A proline sits in a helical stretch near the C-terminus of our target, a TfoX/Sxy family protein from Flavobacterium. Its ring offers a small, rigid, nonpolar surface, in a mostly helical site where leucines and valines mix with charged side chains. The binder is a nanobody, numbered sequentially along its chain.

Target sequence: MAYNESVMDRLREAFLDVGTEFSEKKMFGGVCVMVDDKMCICTKTEKDSGHDRLLCRISDQDYERELENPEVTPMGHGKSVMRNFVYVDETGFKTKNQLERWVKMCLEYNPLAKKSKT

Starting nanobody: QVQLQESGGGLVQAGGSLRLSCAASGSISSIFATGWYRQAPGKLRELVAAINVYGDTNYADSVKGRFTISRDNAKNTVYLQMNSLKAEDTAVYYCNANRFSGLRLSKYWGQGTQVTVSS

Predicted complex (target, then binder):
Amino acid sequence: MAYNESVMDRLREAFLDVGTEFSEKKMFGGVCVMVDDKMCICTKTEKDSGHDRLLCRISDQDYERELENPEVTPMGHGKSVMRNFVYVDETGFKTKNQLERWVKMCLEYNPLAKKSKT
Amino acid sequence: QVQLQESGGGLVQAGGSLRLSCAASGSISSIFATGWYRQAPGKLRELVAAINVYGDTNYADSVKGRFTISRDNAKNTVYLQMNSLKAEDTAVYYCNANRFSGLRLSKYWGQGTQVTVSS
């Protein structure tokens, strides 16, 4: 398990600005922001590279569009691809506006998302 | 702001059907998701169904195959078709809408409509 506390602080600030209730849970080898008991967005430091990433849960439309960006990769491979889940490289959330865009896309999906298993 | 008006509730025999309607007015252009929740006496409010502006849907496991959420964009109205009703579906049903103003998320609720399923 590894995550950058500074990135997590940026997520906390964004969700406070959003104004919805949220909690934090250690998942997927990092820390996730939970909204309505569902994983919304996570941050994780890659073990081998030391690079920070987001794990984002987004709508079908955003998923198809965002995978065209080189900074975005799917979660999983082949038959194991987790639809609606993408990793975002550090260059994709460097600025406040970039991070807030991802937060907003994840919140737009959250009402449609299935609850996470405990 | 957003105003939501539910209708279509009532008393129905088990196995019967009802259609709930939720009409939205006000600042509706930035609504990204609309849904139905229900609350039975002594229970927490729970999601029944949600729909986004693209028509993607999510259903509670307890209603899958029996309930259908849909929307009519021309009327700014979301419907819940409730078939094969059971006693455990008895609850107050609330319409909900979510919108952004900038980054700020706002959730809006109707006043609720009672659904009672008799055995």

All structures and outcomes here are computed predictions, with no experiment to confirm them.

At the start, the nanobody's CDR1 rests on that proline, P111, while CDR2 covers the target's L112 and reaches Q61. CDR3 spans the target surface from A14–T20 to E100–E108. Each variant is built on and compared with the parent sequence, meaning the best design so far.

## N98I and R104E

With N98I and R104E in CDR3, the modelled interaction gets much weaker. The nanobody's N98 only grazes the target's P111, and its R104 lies lightly against D17, V18 and G19. The variant has no reliable pose to inspect. A glutamate near the target's D17 could be repelled, though the isoleucine may also contribute.

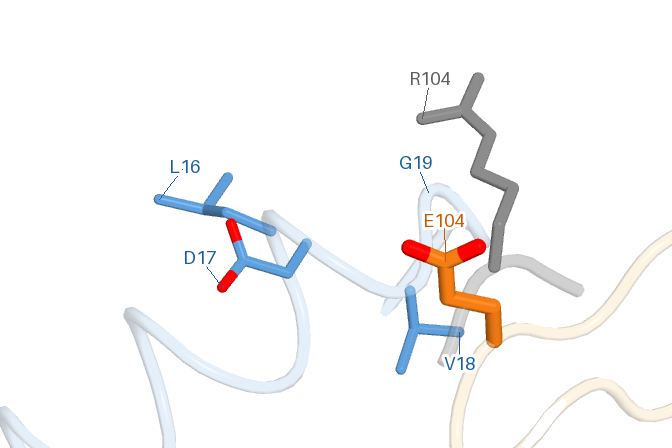
R104E overlaid on the parent's pose near L16, D17, V18 and G19, with the old side chain gray, the new one orange and target residues blue. Here and below, any dashes link polar atoms that lie close in one sampled model; some don't hold up in repeat predictions, and the text doesn't count them.

## A50Y and N58W

The CDR2 pair A50Y and N58W underperforms badly in silico. The tyrosine packs against the target's P111 and L112, which alanine hardly reached. The tryptophan stays on L112 but lacks the asparagine's hydrogen bonds to K114 and to the backbone of L112 and A113. The nanobody's F32 and A33 lose P111 and its N52 loses L112, suggesting that the bulky rings crowd out their neighbors.

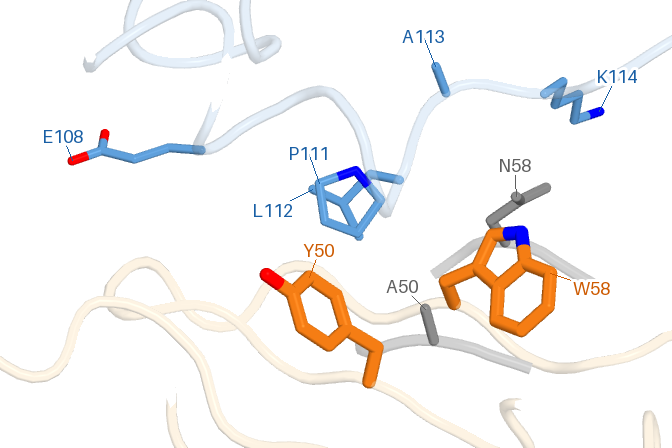
A50Y and N58W beside the target's E108 and P111–K114.

## A33F and N58I

Combining A33F in CDR1 with N58I is expected to give a weaker binder. Alanine rests on the target's P111, but phenylalanine finds no steady contact, and the neighboring F32 leaves the proline too. Isoleucine trades the hydrogen bonds at position 58 for packing on the target's L112 and K114. New contacts, from the nanobody's A50 to L112 and its Y54 to D62, apparently do not compensate.

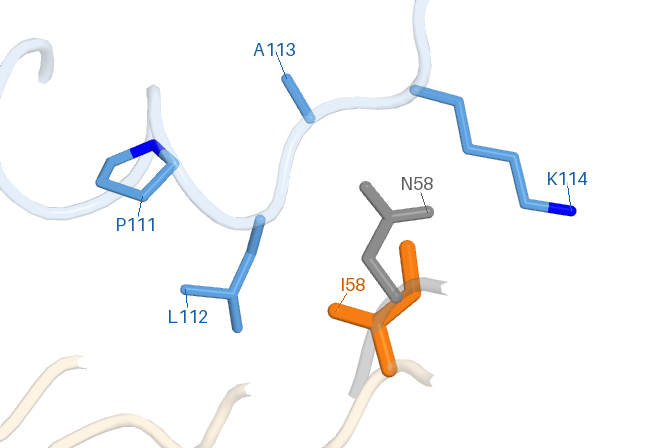
N58I next to the target's P111–K114.

## N58K and L105I

N58K with L105I makes the modelled interaction much weaker, and no dependable pose emerges. Lysine would bring a positive charge close to the target's K114. In CDR3, L105 packs on the target's V18 and T20 and makes a backbone-to-backbone hydrogen bond with V18, which a beta-branched isoleucine might disturb. Either mutation could be responsible.

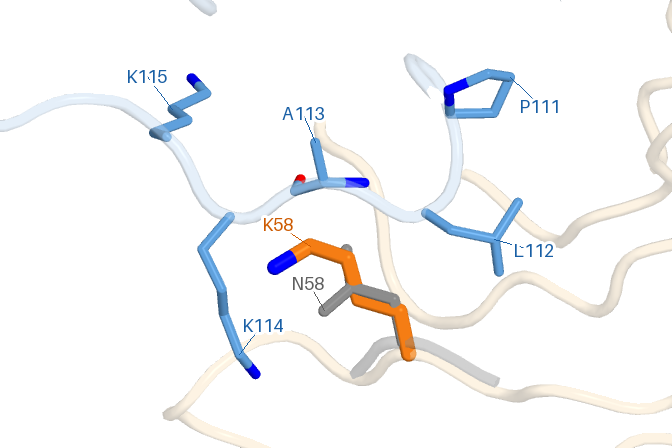
N58K overlaid on the parent's pose, alongside the target's P111–K115.

## D56N and L103F

The variant carrying D56N and L103F outperforms the parent sequence in silico. Asparagine removes a CDR2 negative charge that lay close to the target's D60. In CDR3, phenylalanine keeps the leucine's contacts with the target's A14, V18 and E100 and extends to its D17 and V103. The nanobody's F100 also gains V18, although G102 loses a backbone hydrogen bond to the target's K104.

Less repulsion and fuller packing are both plausible explanations. Both mutations are carried forward.

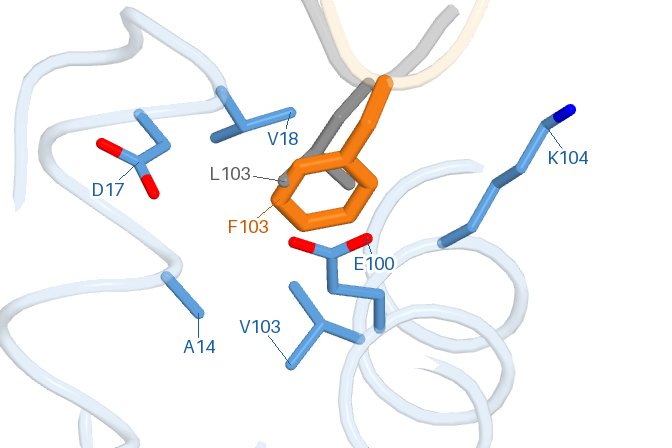
L103F among the target's A14, D17, V18, E100, V103 and K104.

## N98A and F103V

Shrinking two CDR3 residues through N98A and F103V weakens the modelled interaction. Alanine gives up a faint contact with the target's P111. Valine retains only D17 from the broad patch that phenylalanine covered, and the nanobody's F100 loses V18 while its L105 gains it. The valine is probably too short to bridge the two target helices.

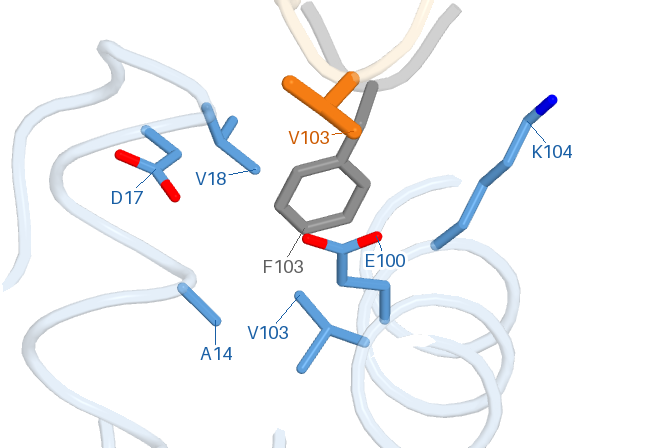
F103V with the target's A14, D17, V18, E100, V103 and K104.

## N58W and F103D

With N58W and F103D, the nanobody is expected to be a far weaker binder, and its placement becomes uncertain. Aspartate would put a negative charge in a largely nonpolar patch flanked by the target's D17 and E100. That looks unfavorable, but tryptophan at 58 was also part of an earlier large drop, so the cause may be shared.

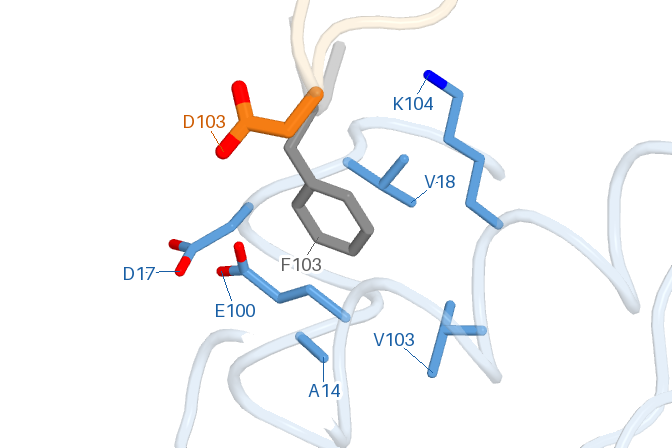
F103D overlaid on the parent's pose, near the target's A14, D17, V18, E100, V103 and K104.

## N52D and N98Q

N52D in CDR2 and N98Q in CDR3 together strengthen the modelled interaction. Aspartate packs on the target's L112 as asparagine did, and glutamine still only brushes P111. The nanobody's L105 picks up packing on T20, but the contacts do little to explain the gain. Both mutations join the parent sequence.

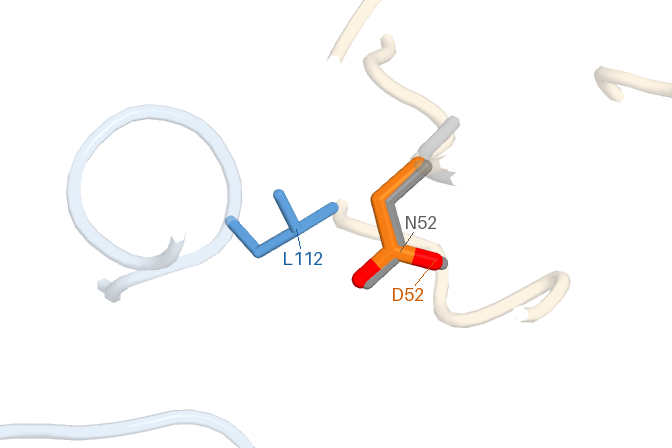
N52D beside the target's L112.

## F32L and F103V

Pairing F32L with F103V gives a variant that underperforms by a wide margin in silico. The CDR1 phenylalanine spans the target's L107, E108 and P111, whereas leucine reaches only E108. Valine at 103 again holds only D17, and the nanobody's F100 loses both V18 and E108. Removing two rings seems to thin the packing across the site.

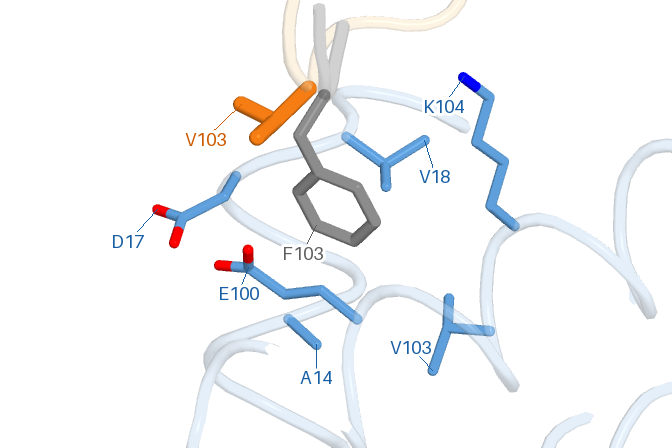
F103V set against the target's A14, D17, V18, E100, V103 and K104.

## Y54T and F100K

After Y54T and F100K, the modelled interaction is much weaker, with no trustworthy pose. In the parent sequence, Y54 leans on the target's Q61, and F100 nestles among V18, K104, L107 and E108. Burying a lysine against those nonpolar residues, beside another lysine, is the likelier problem, though its effect is not isolated.

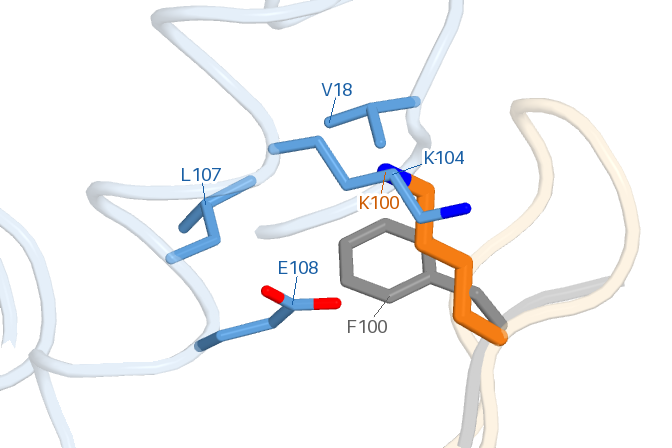
F100K overlaid on the parent's pose, among the target's V18, K104, L107 and E108.

## A50M and F100Y

A50M plus F100Y is expected to make a weaker binder. Tyrosine forms a hydrogen bond to the backbone of the target's K104 but loses V18 and L107, perhaps shifting to satisfy its hydroxyl. Methionine packs on the target's P111 and L112, while the nanobody's F32 and A33 come off P111. The same displacement accompanied A50Y, hinting that room at position 50 is limited.

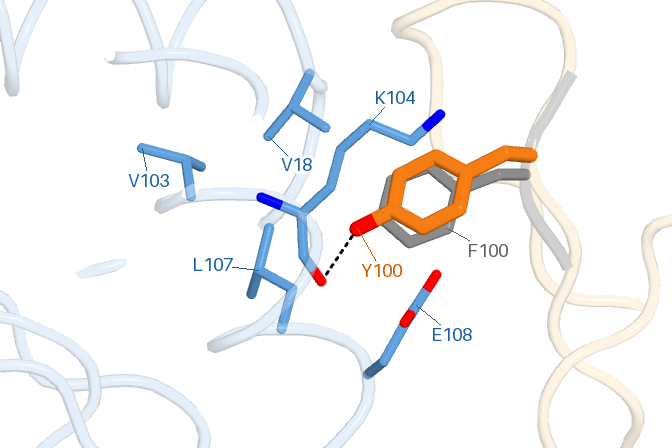
F100Y with the target's V18, V103, K104, L107 and E108.

## Y54R and T57I

Y54R and T57I, both in CDR2, leave the modelled interaction about the same. Arginine keeps the packing on the target's Q61 and adds a salt bridge to D62, but it also approaches R65, so attraction and repulsion may cancel. Isoleucine, like threonine, scarcely meets L112. The parent sequence stays as it is.

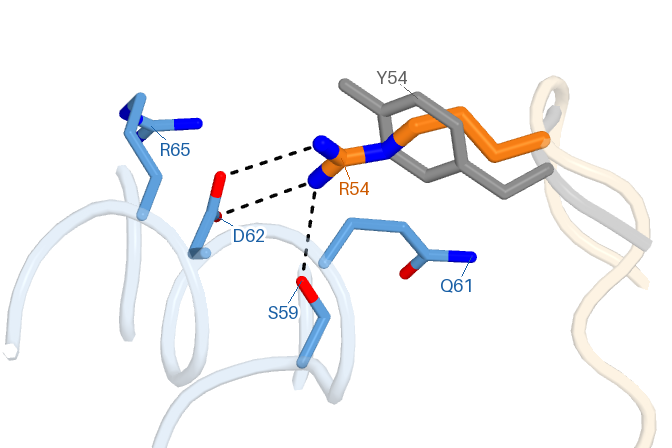
Y54R near the target's S59, Q61, D62 and R65.

## F32W and N58G

The variant with F32W and N58G underperforms in silico. Tryptophan packs on the target's E108 and hydrogen-bonds to its backbone, but lets go of L107 and P111, so the larger ring may fit less well. Glycine loses the hydrogen bonds to the target's L112 and A113, and the nanobody's F100 loses V18. This pair alone cannot show which mutation matters more.

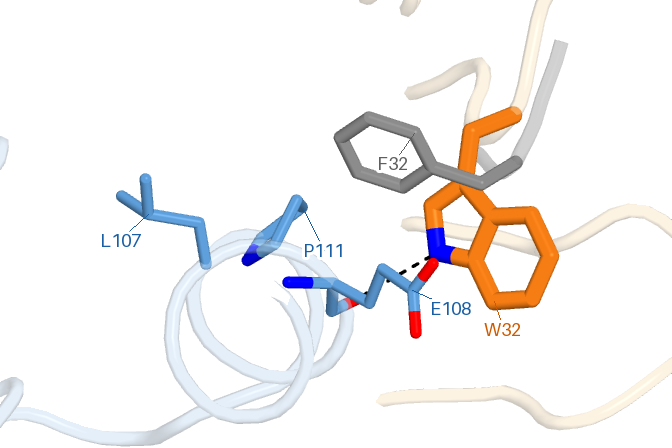
F32W beside the target's L107, E108 and P111.

## A33F and Y54P

In silico, A33F with Y54P performs about as well as the parent sequence, and neither is kept. This time the phenylalanine packs on the target's P111 and L112, perhaps standing in for contacts that the nanobody's F32 and N58 lose. Proline still packs on the target's Q61, so position 54 does not appear to need an aromatic ring.

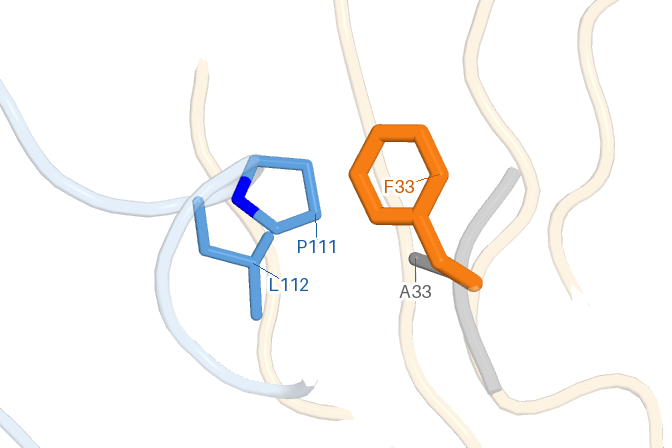
A33F against the target's P111 and L112.

## F100M and R104K

Introducing F100M and R104K makes little difference to the modelled interaction, and the parent sequence stands. Methionine loses the target's E108 but preserves packing on its V18, K104 and L107, suggesting that a flexible nonpolar chain can do much of the ring's job. The nanobody's new lysine keeps the positive charge and hydrogen-bonds to the backbone of the target's D17.

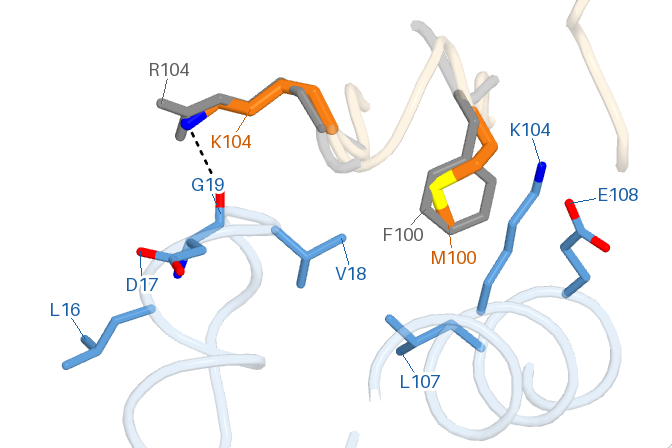
F100M and R104K with the target's L16–G19, K104, L107 and E108.

## N58G and K107Q

With N58G and K107Q, the nanobody is expected to be a comparable binder, so neither is adopted. Glycine again forfeits the hydrogen bonds to the target's backbone, and glutamine gives up CDR3's salt bridge to D36. These polar contacts may be worth little, or new packing from the nanobody's A50 on P111 and L105 on L107 may offset their loss.

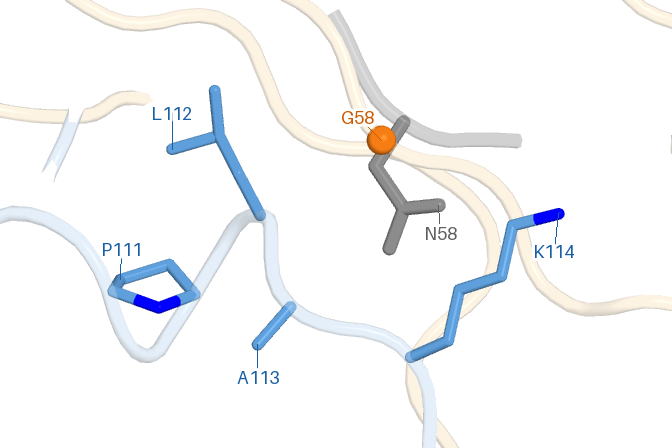
N58G alongside the target's P111–K114.

## N58G and R99E

N58G combined with R99E also leaves the modelled interaction essentially unchanged, and the parent sequence is retained. The nanobody's position 99 has no steady target contact with either charge. Glycine hardly touches the target's L112, while the nanobody's A50 gains P111 and its Y37 hydrogen-bonds to D36. Two neutral results with N58G point toward F32W as the likelier source of the earlier decline.

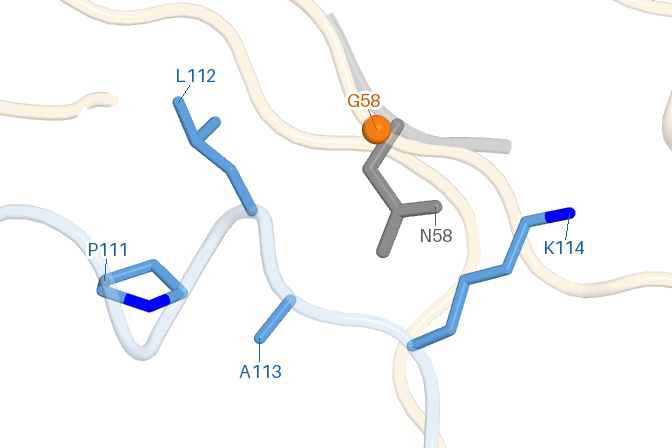
N58G shown with the target's P111, L112, A113 and K114.

## F32L and F100W

The modelled interaction gets weaker with F32L and F100W. Tryptophan keeps the phenylalanine's packing on the target's V18, K104, L107 and E108 and adds a hydrogen bond to E108. Leucine at 32 once more loses L107 and P111. That makes F32L the more likely cause, although tryptophan is never tested without it.

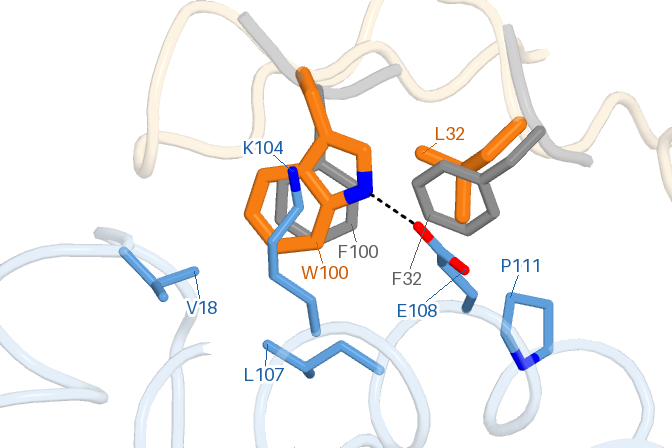
F32L and F100W among the target's V18, K104, L107, E108 and P111.

## I51Q and F103H

I51Q together with F103H is expected to yield a weaker binder. The CDR2 position 51 only skims the target's L112 with either side chain. Histidine makes just faint contact with D17, V18 and E100, and the nanobody's F100 loses V18. A smaller, more polar ring seems a poor substitute for phenylalanine in this patch.

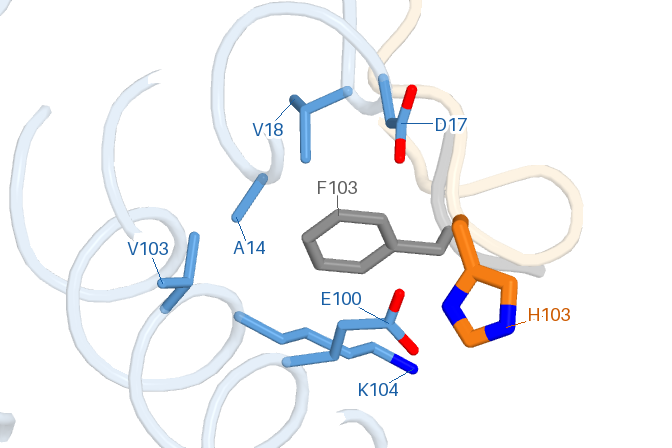
F103H near the target's A14, D17, V18, E100, V103 and K104.

## What the predictions favor

The best design overall carries N52D, D56N, N98Q and L103F. It has a confidently modelled interface and is expected to be a much stronger binder than the starting nanobody.

Final nanobody: QVQLQESGGGLVQAGGSLRLSCAASGSISSIFATGWYRQAPGKLRELVAAIDVYGNTNYADSVKGRFTISRDNAKNTVYLQMNSLKAEDTAVYYCNAQRFSGFRLSKYWGQGTQVTVSS

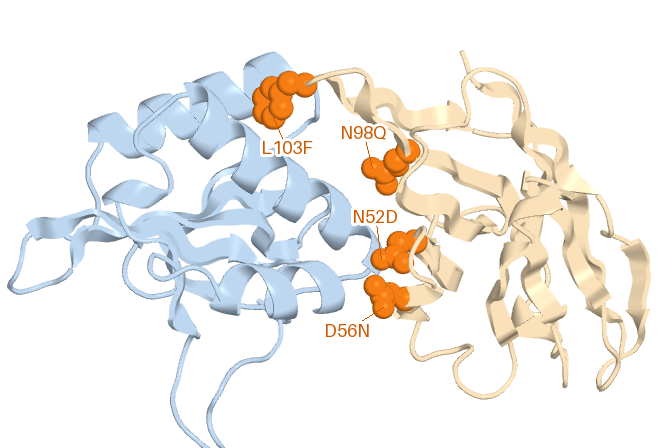
The final complex, with the target pale blue, the nanobody pale orange and the side chains at N52D, D56N, N98Q and L103F as orange spheres.

Since mutations always came in pairs, the lessons for single positions are inferences. The predictions favor an interface carried by three nonpolar nanobody side chains. Phenylalanine at 32 covers the target's L107, E108 and P111, and variants with leucine or tryptophan there fall behind. Position 100 suits phenylalanine or methionine, packed against the target's V18, K104 and L107. Phenylalanine at 103 bridges the target's A14, D17 and V18 to its E100 and V103, where valine and histidine make sparser contact. Nearby, the nanobody's L105 holds a backbone hydrogen bond to V18.

In CDR2, the models prefer a small residue at 50 and asparagine or glycine at 58, near the target's P111 and L112. They favor a neutral asparagine at 56, near the target's D60, which in the final model hydrogen-bonds to Q61. Nanobody positions 54, 57, 99 and 107 look more forgiving.

The predictions argue against bulk at 50 and 58, and against charged side chains at 100 and 103. They also discourage like charges, such as glutamate at 104 near the target's D17 or lysine at 58 near its K114. Above all, they favor preserving broad nonpolar packing, since a new hydrogen bond repeatedly fails to make up for losing it.